Shaping a nanobody against a protein adenylyltransferase

The surface this nanobody covers is mostly one helix, with the loop and short strand that follow it, and it mixes aromatic side chains with charged ones. It belongs to a protein adenylyltransferase from Methanocorpusculaceae, and the sequence may represent just one domain. Nothing here rests on a measured affinity: structures and outcomes alike are predictions.

The target: MSIRQTVLETLEHEYPYLQERFGLVQLRLFGSVSRGEDSEESDIDLLYIFKPEYETYQNLFALHEYLTELFGRKVDLVSEEWSGERFLSVVLQDAVTCSAGGMA

The starting nanobody: EVQLVESGGGLVQAGESLRLSCAASGSLSNVLRWGWYRQPPGKQREGVAAITSSGREFYAESVKGRFAISKANAKNTVYLQMNSLRPEDTAVYYCKVIQQRKSYWGQGTQVTVSS

Predicted starting complex, target first:
């Protein structure tokens, strides 16, 4: 049915590596998967913030490749830092933030 | 099994253009992402451009504004238009396809840009 729990568990396990390899300050799950309202055709929607030295097209290219292979599913990466305030106020209501050892 | 075949490589002068093609043999269903990568002489393979099933495009900084990726879903083919070529673009260019359960690599096509 929903892949919400599977995605959350995978992100929990992977986050320390993602943080070290890709220089993530923040990664949050949002959208239909975060709400458990996803279909088989839904993207996995993620908000990201990179450390300044990792804010490059090459890093984003590589992160998207990694996550697409990890999940075997469409991934949409959205910059939290460059998103509009109104967009963020909506999506953060249901977003789940990654941390080592758990999701919140 | 899917096989990817790159074509369109060759020797060109700096400032010229080339168009690479990557055609898939077999049935490609549920493709998530097509990508172009290159391996310059004596260096590691690096990402160049990618396009998702939804049409979102990614580019390496060094090629943005000069290269354009596109796809023809009906032909199971992805293209890389390479404009304003430079000697540093000299590399073997590879195609990669990410499907739901497996990724495939092509065998590569040589691009050589002389000054």
């Amino acid at each position: 049915m929903s892949i919400r729990q599977t995605v959350l568990e995978t992100l929990e396990h992977e986050y320390p590596y993602l943080q070290e390899r890709f220089g993530l300050v923040q990664l949050r799950l949002f959208g239909s998967v975060s709400r458990g309202e996803d279909s088989e055709e839904s993207d996995i929607d993620l908000l990201y913030i990179f450390k300044p030295e990792y804010e490059t097209y090459q890093n984003l290219f590589a992160l998207h490749e990694y996550l697409t292979e990890l999940f075997g599913r469409k991934v949409d990466l959205v910059s939290e830092e460059w998103s509009g305030e109104r967009f963020l106020s909506v999506v953060l209501q249901d977003a789940v933030t990654c941390s080592a050892g758990g999701m919140a | 099994e899917v096989q990817l075949v790159e074509s369109g490589g060759g020797l060109v002068q700096a400032g010229e253009s080339l168009r690479l093609s990557c055609a898939a043999s077999g049935s490609l269903s549920n493709v998530l992402r097509w990508g172009w990568y290159r391996q310059p002489p004596g260096k590691q393979r690096e990402g160049v451009a990618a396009i998702t099933s939804s049409g979102r495009e990614f580019y390496a900084e060094s090629v943005k504004g000069r290269f354009a990726i596109s796809k023809a879903n009906a032909k199971n083919t992805v293209y890389l238009q390479m404009n304003s070529l430079r000697p540093e673009d000299t590399a073997v260019y590879y195609c990669k396809v990410i499907q739901q359960r497996k990724s495939y690599w092509g065998q590569g096509t040589q691009v050589t840009v002389s000054s």

Numbering runs sequentially along each chain and follows no antibody scheme. Every mutation is in the binder, and each trial is made on the best design so far, the reference.

We begin with p.Ser53Ala, p.Ser54Asn and p.Phe58Tyr in CDR2, plus p.Gln100Gly in CDR3. Ser53 grazes target Lys74, Ser54 has no steady partner, Phe58 rests on target Leu60, Phe61 and His64, and Gln100 brushes target Gly72. Does this set improve or worsen predicted binding? It improves it, and becomes the reference. Asn54 hydrogen-bonds to target Asp43, Tyr58 keeps the aromatic packing, and binder Arg33 gains a salt bridge to target Glu65, while Ala53 and Gly100 contribute little contact. The new polar links may explain the gain, though no single mutation can claim it.

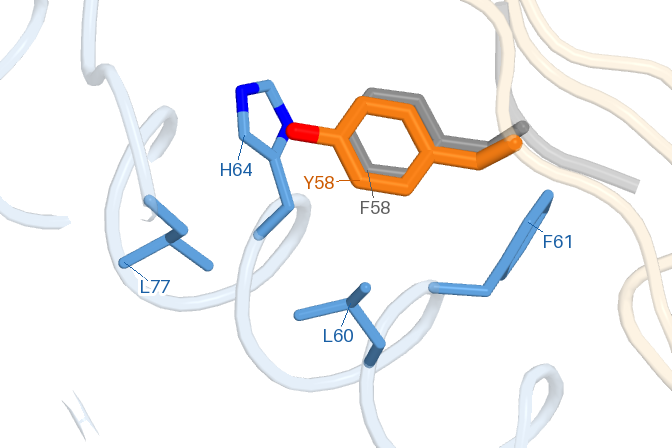
Here p.Phe58Tyr is shown beside target Leu60, Phe61, His64 and Leu77, with the old side chain gray, the new one orange and the target's residues blue. Each close-up shows one of several predicted models, with close polar atoms joined by dashes; only those that persist from model to model count as bonds in the text.

Take p.Arg56Met with p.Ile98Leu. Arg56 in CDR2 forms a salt bridge with target Asp76 and hydrogen-bonds to the backbone of target Leu77; Ile98 in CDR3 lies against target Thr68 and Glu69. Would ordering this pair give us a better binder? No, a far worse one is predicted. Met56 merely leans on Asp76. Leu98 keeps the same neighbours, but binder Lys96 and Ser103 both lose their bonds to Glu69. Leaving two carboxylates without those polar partners is probably costly.

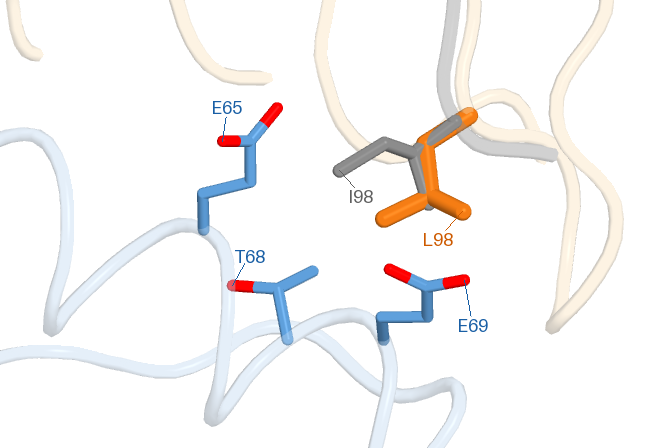
The p.Ile98Leu mutation is drawn with target Glu65, Thr68 and Glu69.

Consider p.Leu32Met and p.Tyr59Trp. Leu32 in CDR1 nestles against target Thr68, Gly72, Arg73 and Lys74, while Tyr59 in CDR2 only skims target Tyr57, Gln58 and Phe61. Is the pair harmful or helpful? Harmful, the prediction says. Met32 loses Gly72, Trp59 gains nothing for its bulk, and binder Arg33 loses its salt bridge. Branched leucine may fit the end of the helix better than flexible methionine does.

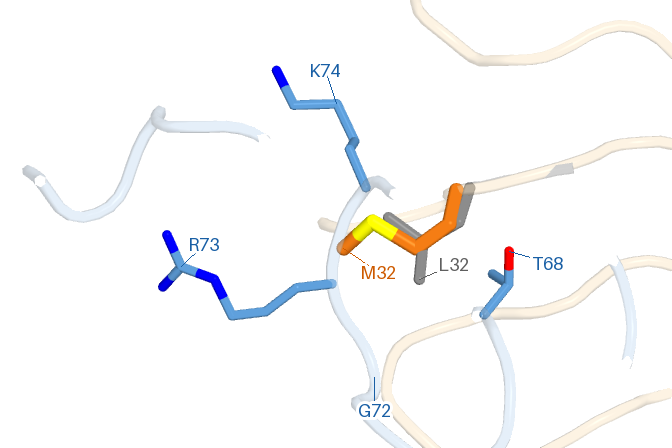
Target Thr68, Gly72, Arg73 and Lys74 accompany p.Leu32Met.

Now come p.Arg33Tyr, p.Thr52Ala, p.Arg56Gln and p.Tyr58Phe. Arg33 in CDR1 bonds to target His64, Glu65 and the Phe61 backbone, and Thr52 in CDR2 touches that histidine. Arg56 holds target Asp76, and Tyr58 covers target Leu60, Phe61 and His64. What verdict would you give? Very unfavourable: predicted binding falls sharply. The complex cannot be placed reliably, so we have no new contacts to read. Removing both arginines from their acidic partners at once is a possible cause.

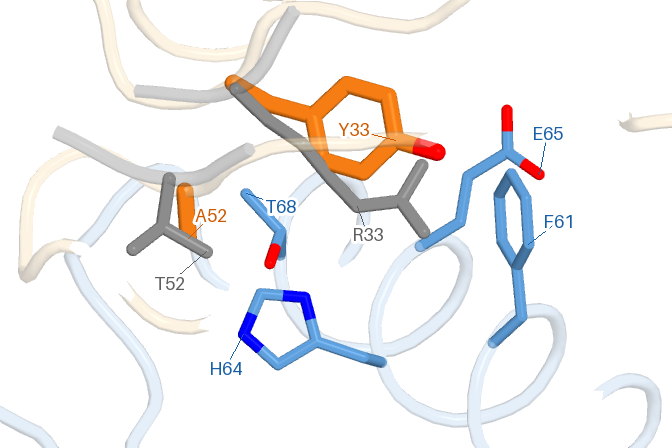
This view shows p.Arg33Tyr and p.Thr52Ala with target Phe61, His64, Glu65 and Thr68.

In CDR3 we try p.Gly100Leu and p.Ser103His. Gly100 lightly touches target Thr68 and Gly72, and Ser103 hydrogen-bonds to target Glu69. Can you tell whether binding improves or worsens? It is predicted to worsen greatly, with no dependable binding arrangement. Leucine may restrict a loop that benefits from glycine's freedom, or histidine may be too large to reproduce serine's bond.

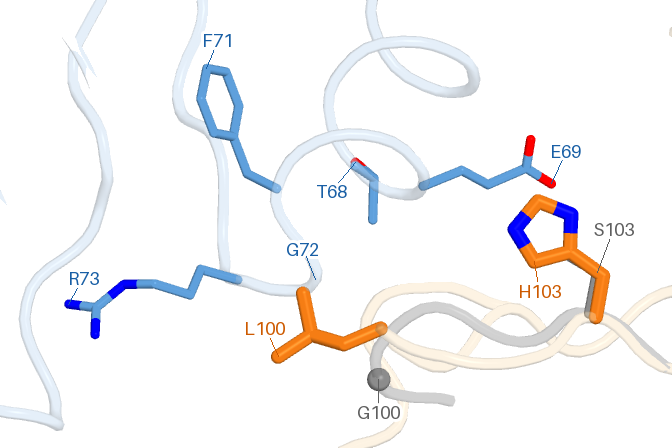
With the variant laid onto the earlier design's pose, p.Gly100Leu and p.Ser103His appear near target Thr68, Glu69 and Gly72.

Next are p.Arg33Ser and p.Thr52Ala. Arg33 reaches target Phe61, His64 and Glu65, and Thr52 sits against His64. Would these give us a better binder? Yes, by prediction, and both are carried forward. Ser33 hydrogen-bonds to Glu65, Ala52 scarcely meets His64, and framework Glu61 of the binder gains a hydrogen bond to the target Tyr57 backbone. Binder Lys96 loses its salt bridge to target Glu69, and binder Tyr37 its packing on Glu65. A contact list alone hardly explains the gain; perhaps smaller side chains let the helix settle more comfortably.

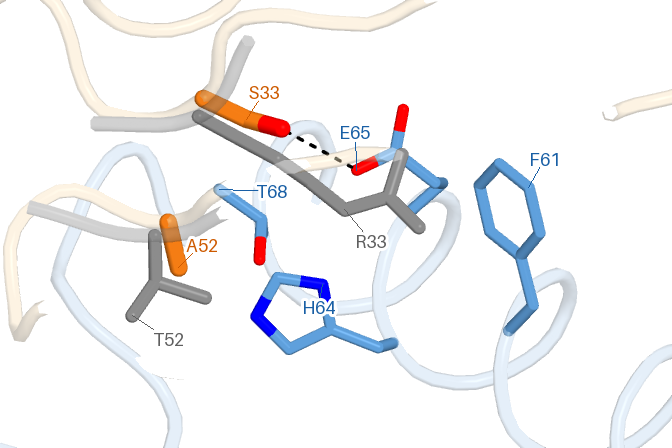
The pair p.Arg33Ser and p.Thr52Ala faces target Phe61, His64, Glu65 and Thr68.

Look at p.Leu28Thr, p.Asn30Gly, p.Glu57Leu and p.Tyr58Phe. Binder Leu28 and Glu57 have no lasting contacts, Asn30 in CDR1 grazes target Gly72, and Tyr58 lies on target Leu60, Phe61 and His64. Harmful or helpful? Apparently neither: predicted binding is about the same, and the reference stays. Thr28, Gly30 and Leu57 do not engage the target. Phe58 loses Leu60 but keeps Phe61 and His64, and the backbone of binder Ser103 gains a bond to target Glu69. The tyrosine hydroxyl seems dispensable here.

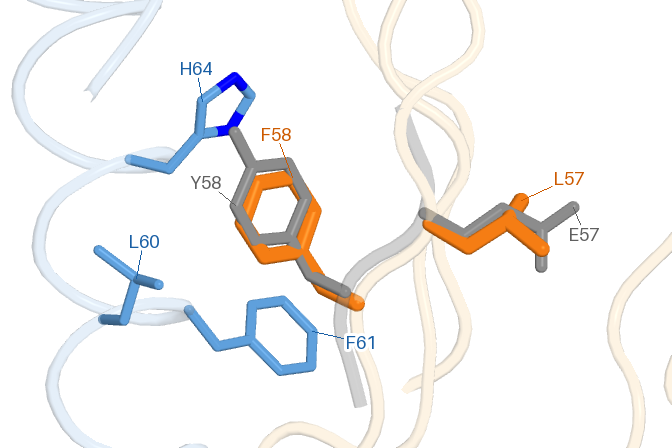
Both p.Tyr58Phe and p.Glu57Leu are shown with target Leu60, Phe61 and His64.

Turn to p.Ser33Glu and p.Arg101Leu. Ser33 bonds to target Glu65, while Arg101 in CDR3 hydrogen-bonds to the target Leu70 backbone and lies along target Phe71 and Gly72. What is your verdict? Strongly unfavourable; predicted binding drops and the docking becomes uncertain. Glu33 would set one negative charge against another, and leucine's side chain cannot donate a hydrogen bond. Either could be responsible.

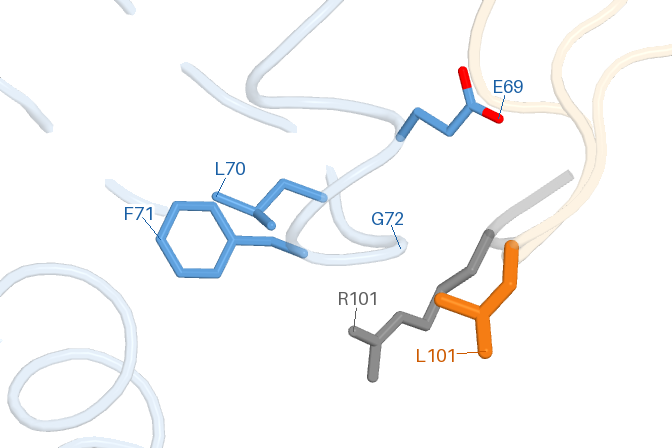
Overlaid on the earlier design's pose, p.Arg101Leu is drawn with target Glu69, Leu70, Phe71 and Gly72.

Suppose we combine p.Tyr58Phe with p.Ser103His, changing the ring on target Leu60, Phe61 and His64 and the serine bonded to target Glu69. Does binding improve or worsen? It worsens greatly in the prediction, leaving no trustworthy pose. Since Phe58 was tolerated in the neutral trial, suspicion falls on His103, whose ring may not fit where a small hydroxyl meets the glutamate.

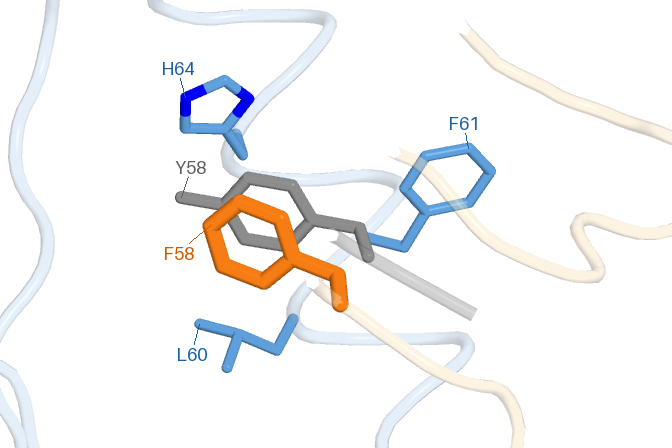
The p.Tyr58Phe mutation appears with target Leu60, Phe61 and His64.

Now pair p.Tyr59Glu with p.Ser103His. Tyr59 has only glancing contact with target Tyr57, Gln58 and Phe61, and Ser103 bonds to target Glu69. Would this order bring a better binder? No, a much worse one is expected, with its placement unresolved. His103 has now accompanied large losses with different partners, which strengthens the case against it and leaves Glu59 hard to judge.

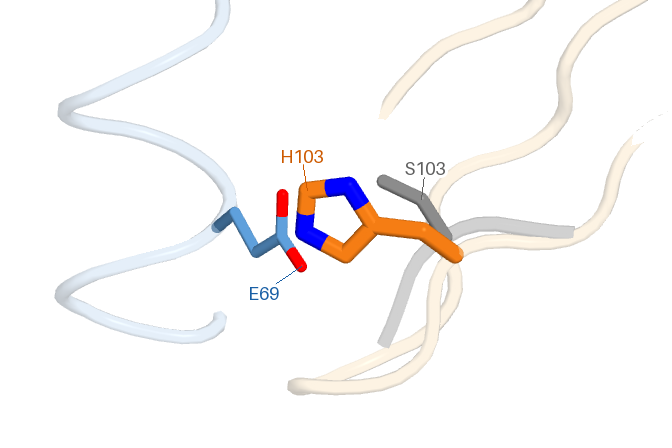
Superposed on the earlier design's pose, p.Ser103His is shown by target Glu69.

Take p.Asn30Met, p.Leu32Ser, p.Arg56Glu and p.Arg101Lys together. Asn30 brushes target Gly72, Leu32 fits against the target loop from Gly72 to Lys74, Arg56 pairs with target Asp76, and Arg101 bonds to the target Leu70 backbone. Is the set harmful or helpful? Very harmful, as computed, and no reliable complex emerges. Serine gives up hydrophobic bulk and Glu56 would face an aspartate, so there is more than one plausible cause.

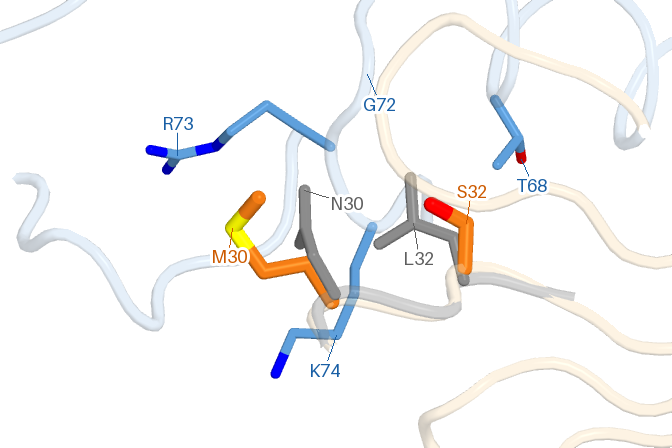
On the earlier design's pose, p.Leu32Ser and p.Asn30Met are drawn with target Thr68, Gly72, Arg73 and Lys74.

Consider p.Asn30Thr with p.Tyr58Thr. Asn30 is at the fringe, by target Gly72, and Tyr58 spreads over target Leu60, Phe61 and His64. What verdict do they earn? An unfavourable one: predicted binding falls steeply and the pose is in doubt. Position 30 has already tolerated glycine, so the lost ring is the likelier cause. Threonine has a hydroxyl but probably cannot cover that patch.

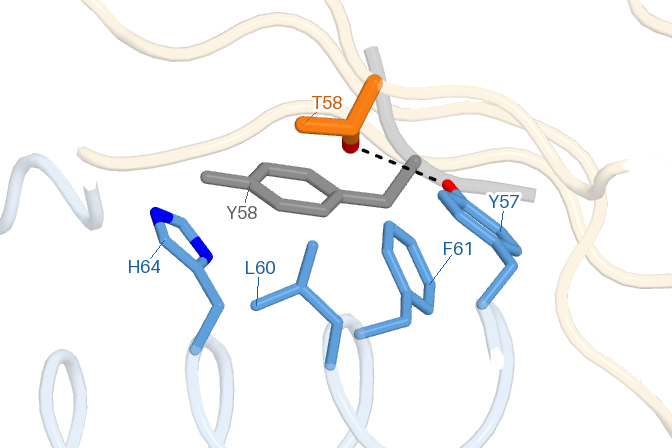
Target Tyr57, Leu60, Phe61 and His64 are shown around p.Tyr58Thr.

Here are p.Leu32Lys and p.Tyr58Thr. Leu32 meets target Thr68 and the loop after it, and Tyr58 meets target Leu60, Phe61 and His64. Do they improve or worsen binding? They are predicted to worsen it severely, with no settled geometry. Lysine would bring positive charge near target Arg73 and Lys74, but Thr58 is already suspect and could account for the loss alone.

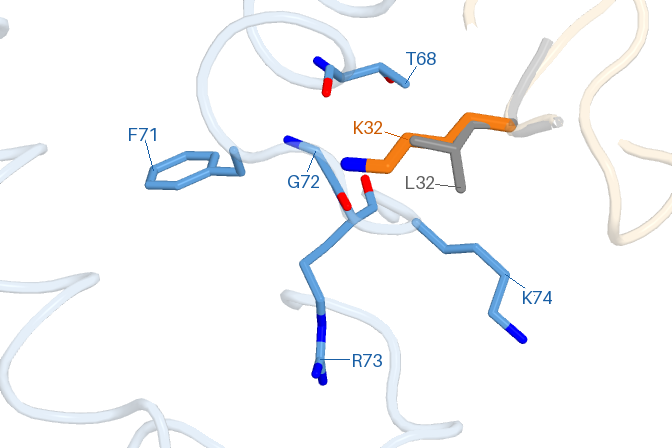
Laid onto the earlier design's pose, p.Leu32Lys appears with target Thr68, Gly72, Arg73 and Lys74.

Try p.Leu32Val, p.Ala53Ile, p.Arg56Leu and p.Arg101Lys. Leu32 and Ala53 both touch target Lys74, Arg56 binds target Asp76, and Arg101 reaches target Leu70, Phe71 and Gly72. Would we get a better binder? No, the predicted binder is far worse and cannot be positioned with confidence. Valine shortens the reach, isoleucine adds bulk, leucine offers Asp76 no polar partner, and lysine lacks arginine's flat bonding group. We cannot separate these effects.

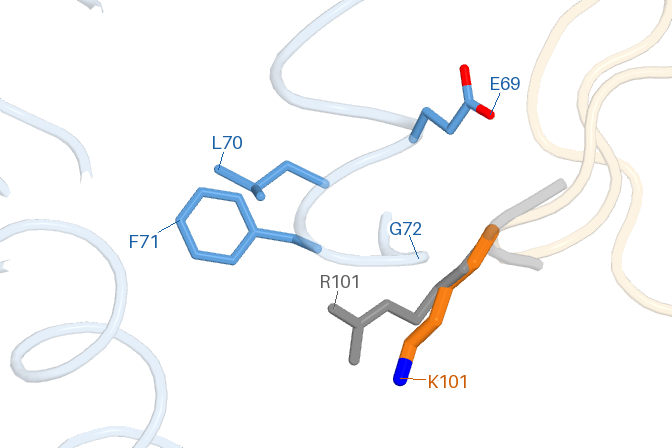
The p.Arg101Lys mutation is placed on the earlier design's pose with target Glu69, Leu70, Phe71 and Gly72.

Next come p.Leu32Phe and p.Gly100Arg. Leu32 rests on target Thr68 and Gly72 to Lys74, while Gly100 skims target Thr68, Glu69 and Gly72. Harmful or helpful? Markedly harmful in the model, which finds no convincing pose. Both mutations add bulk near the same end of the helix, so crowding is a reasonable guess.

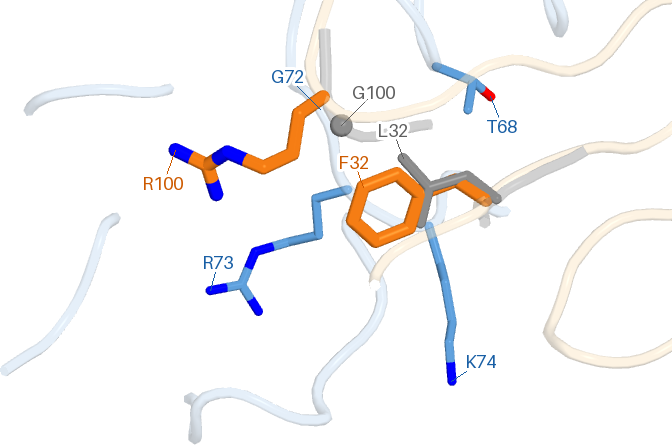
Both p.Leu32Phe and p.Gly100Arg are drawn with target Thr68, Gly72, Arg73 and Lys74.

Take p.Leu32Ser with p.Tyr59Arg. Leu32 fits against target Thr68 and the following loop, and Tyr59 lightly meets target Tyr57, Gln58 and Phe61. What verdict would you give? Unfavourable; predicted binding is far lower, and the arrangement is unclear. Lost packing at position 32 is a likely reason, although every trial altering Tyr59 has also fared worse.

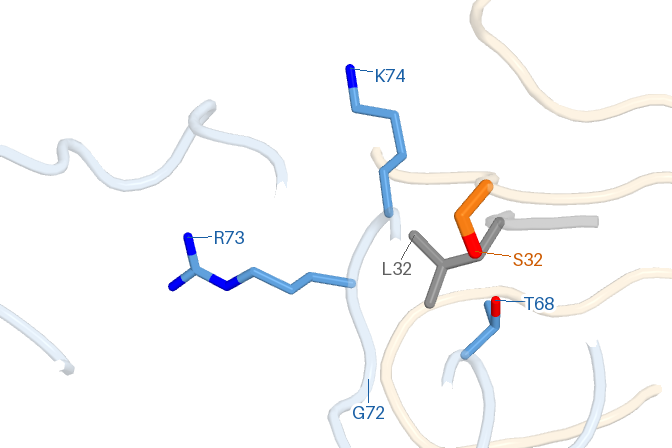
This close-up shows p.Leu32Ser with target Thr68, Gly72, Arg73 and Lys74.

Now consider p.Trp34Met and p.Arg56Asn. Trp34 in CDR1 has no steady contact with the target, while Arg56 bonds to target Asp76 and the Leu77 backbone. Does binding improve or worsen? It is predicted to improve, and this becomes the reference. Asn56 hydrogen-bonds to Asp76, so a positive charge is not required there. Met34 stays off the target and may act indirectly on the binder's shape. The contacts do not explain the gain, and neither mutation is tested alone.

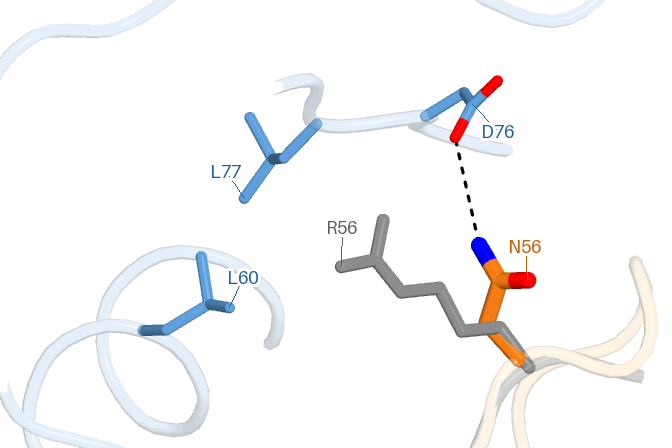
The p.Arg56Asn mutation is shown with target Leu60, Asp76 and Leu77.

That design is the best overall, predicted to bind far better than the start, with a confidently modelled interface. It carries p.Arg33Ser, p.Trp34Met, p.Thr52Ala, p.Ser53Ala, p.Ser54Asn, p.Arg56Asn, p.Phe58Tyr and p.Gln100Gly.

Its sequence: EVQLVESGGGLVQAGESLRLSCAASGSLSNVLSMGWYRQPPGKQREGVAAIAANGNEYYAESVKGRFAISKANAKNTVYLQMNSLRPEDTAVYYCKVIQGRKSYWGQGTQVTVSS

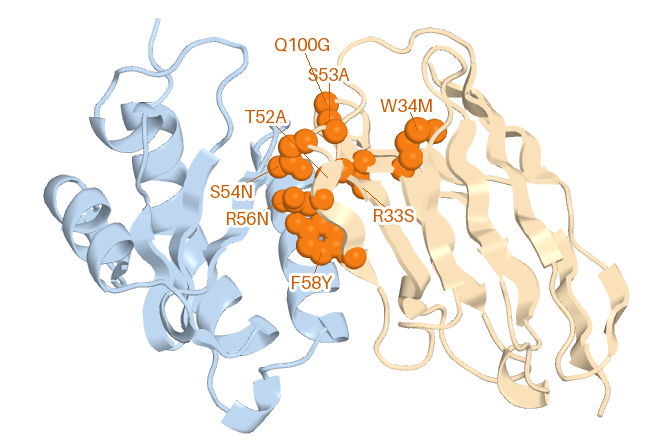
The whole final complex has the target in pale blue, the binder in pale orange and the side chains that differ from the start as orange spheres.

So what does this target want? The predictions favour an aromatic ring at binder position 58 over target Leu60, Phe61 and His64, with binder Tyr37 and Ala50 also on Phe61, and framework Glu61 and Lys64 against target Tyr57. They favour polar partners for the helix's acids: binder Ser33, Tyr37 and Lys96 for Glu65, and Ser103 for Glu69, with Ile98 packed alongside. Where the helix ends, they favour binder Leu32 and Arg101, with glycine at 100. Beyond it, binder Asn54 bonds to target Asp43 and the Val75 backbone, and Asn56 to target Asp76.

Because mutations always come in groups, the warnings are inferences. The predictions discourage acids at binder positions 33 and 56, a hydrophobic side chain at 56, losing the ring at 58, adding bulk at 100 or 103, and replacing Leu32 or Arg101.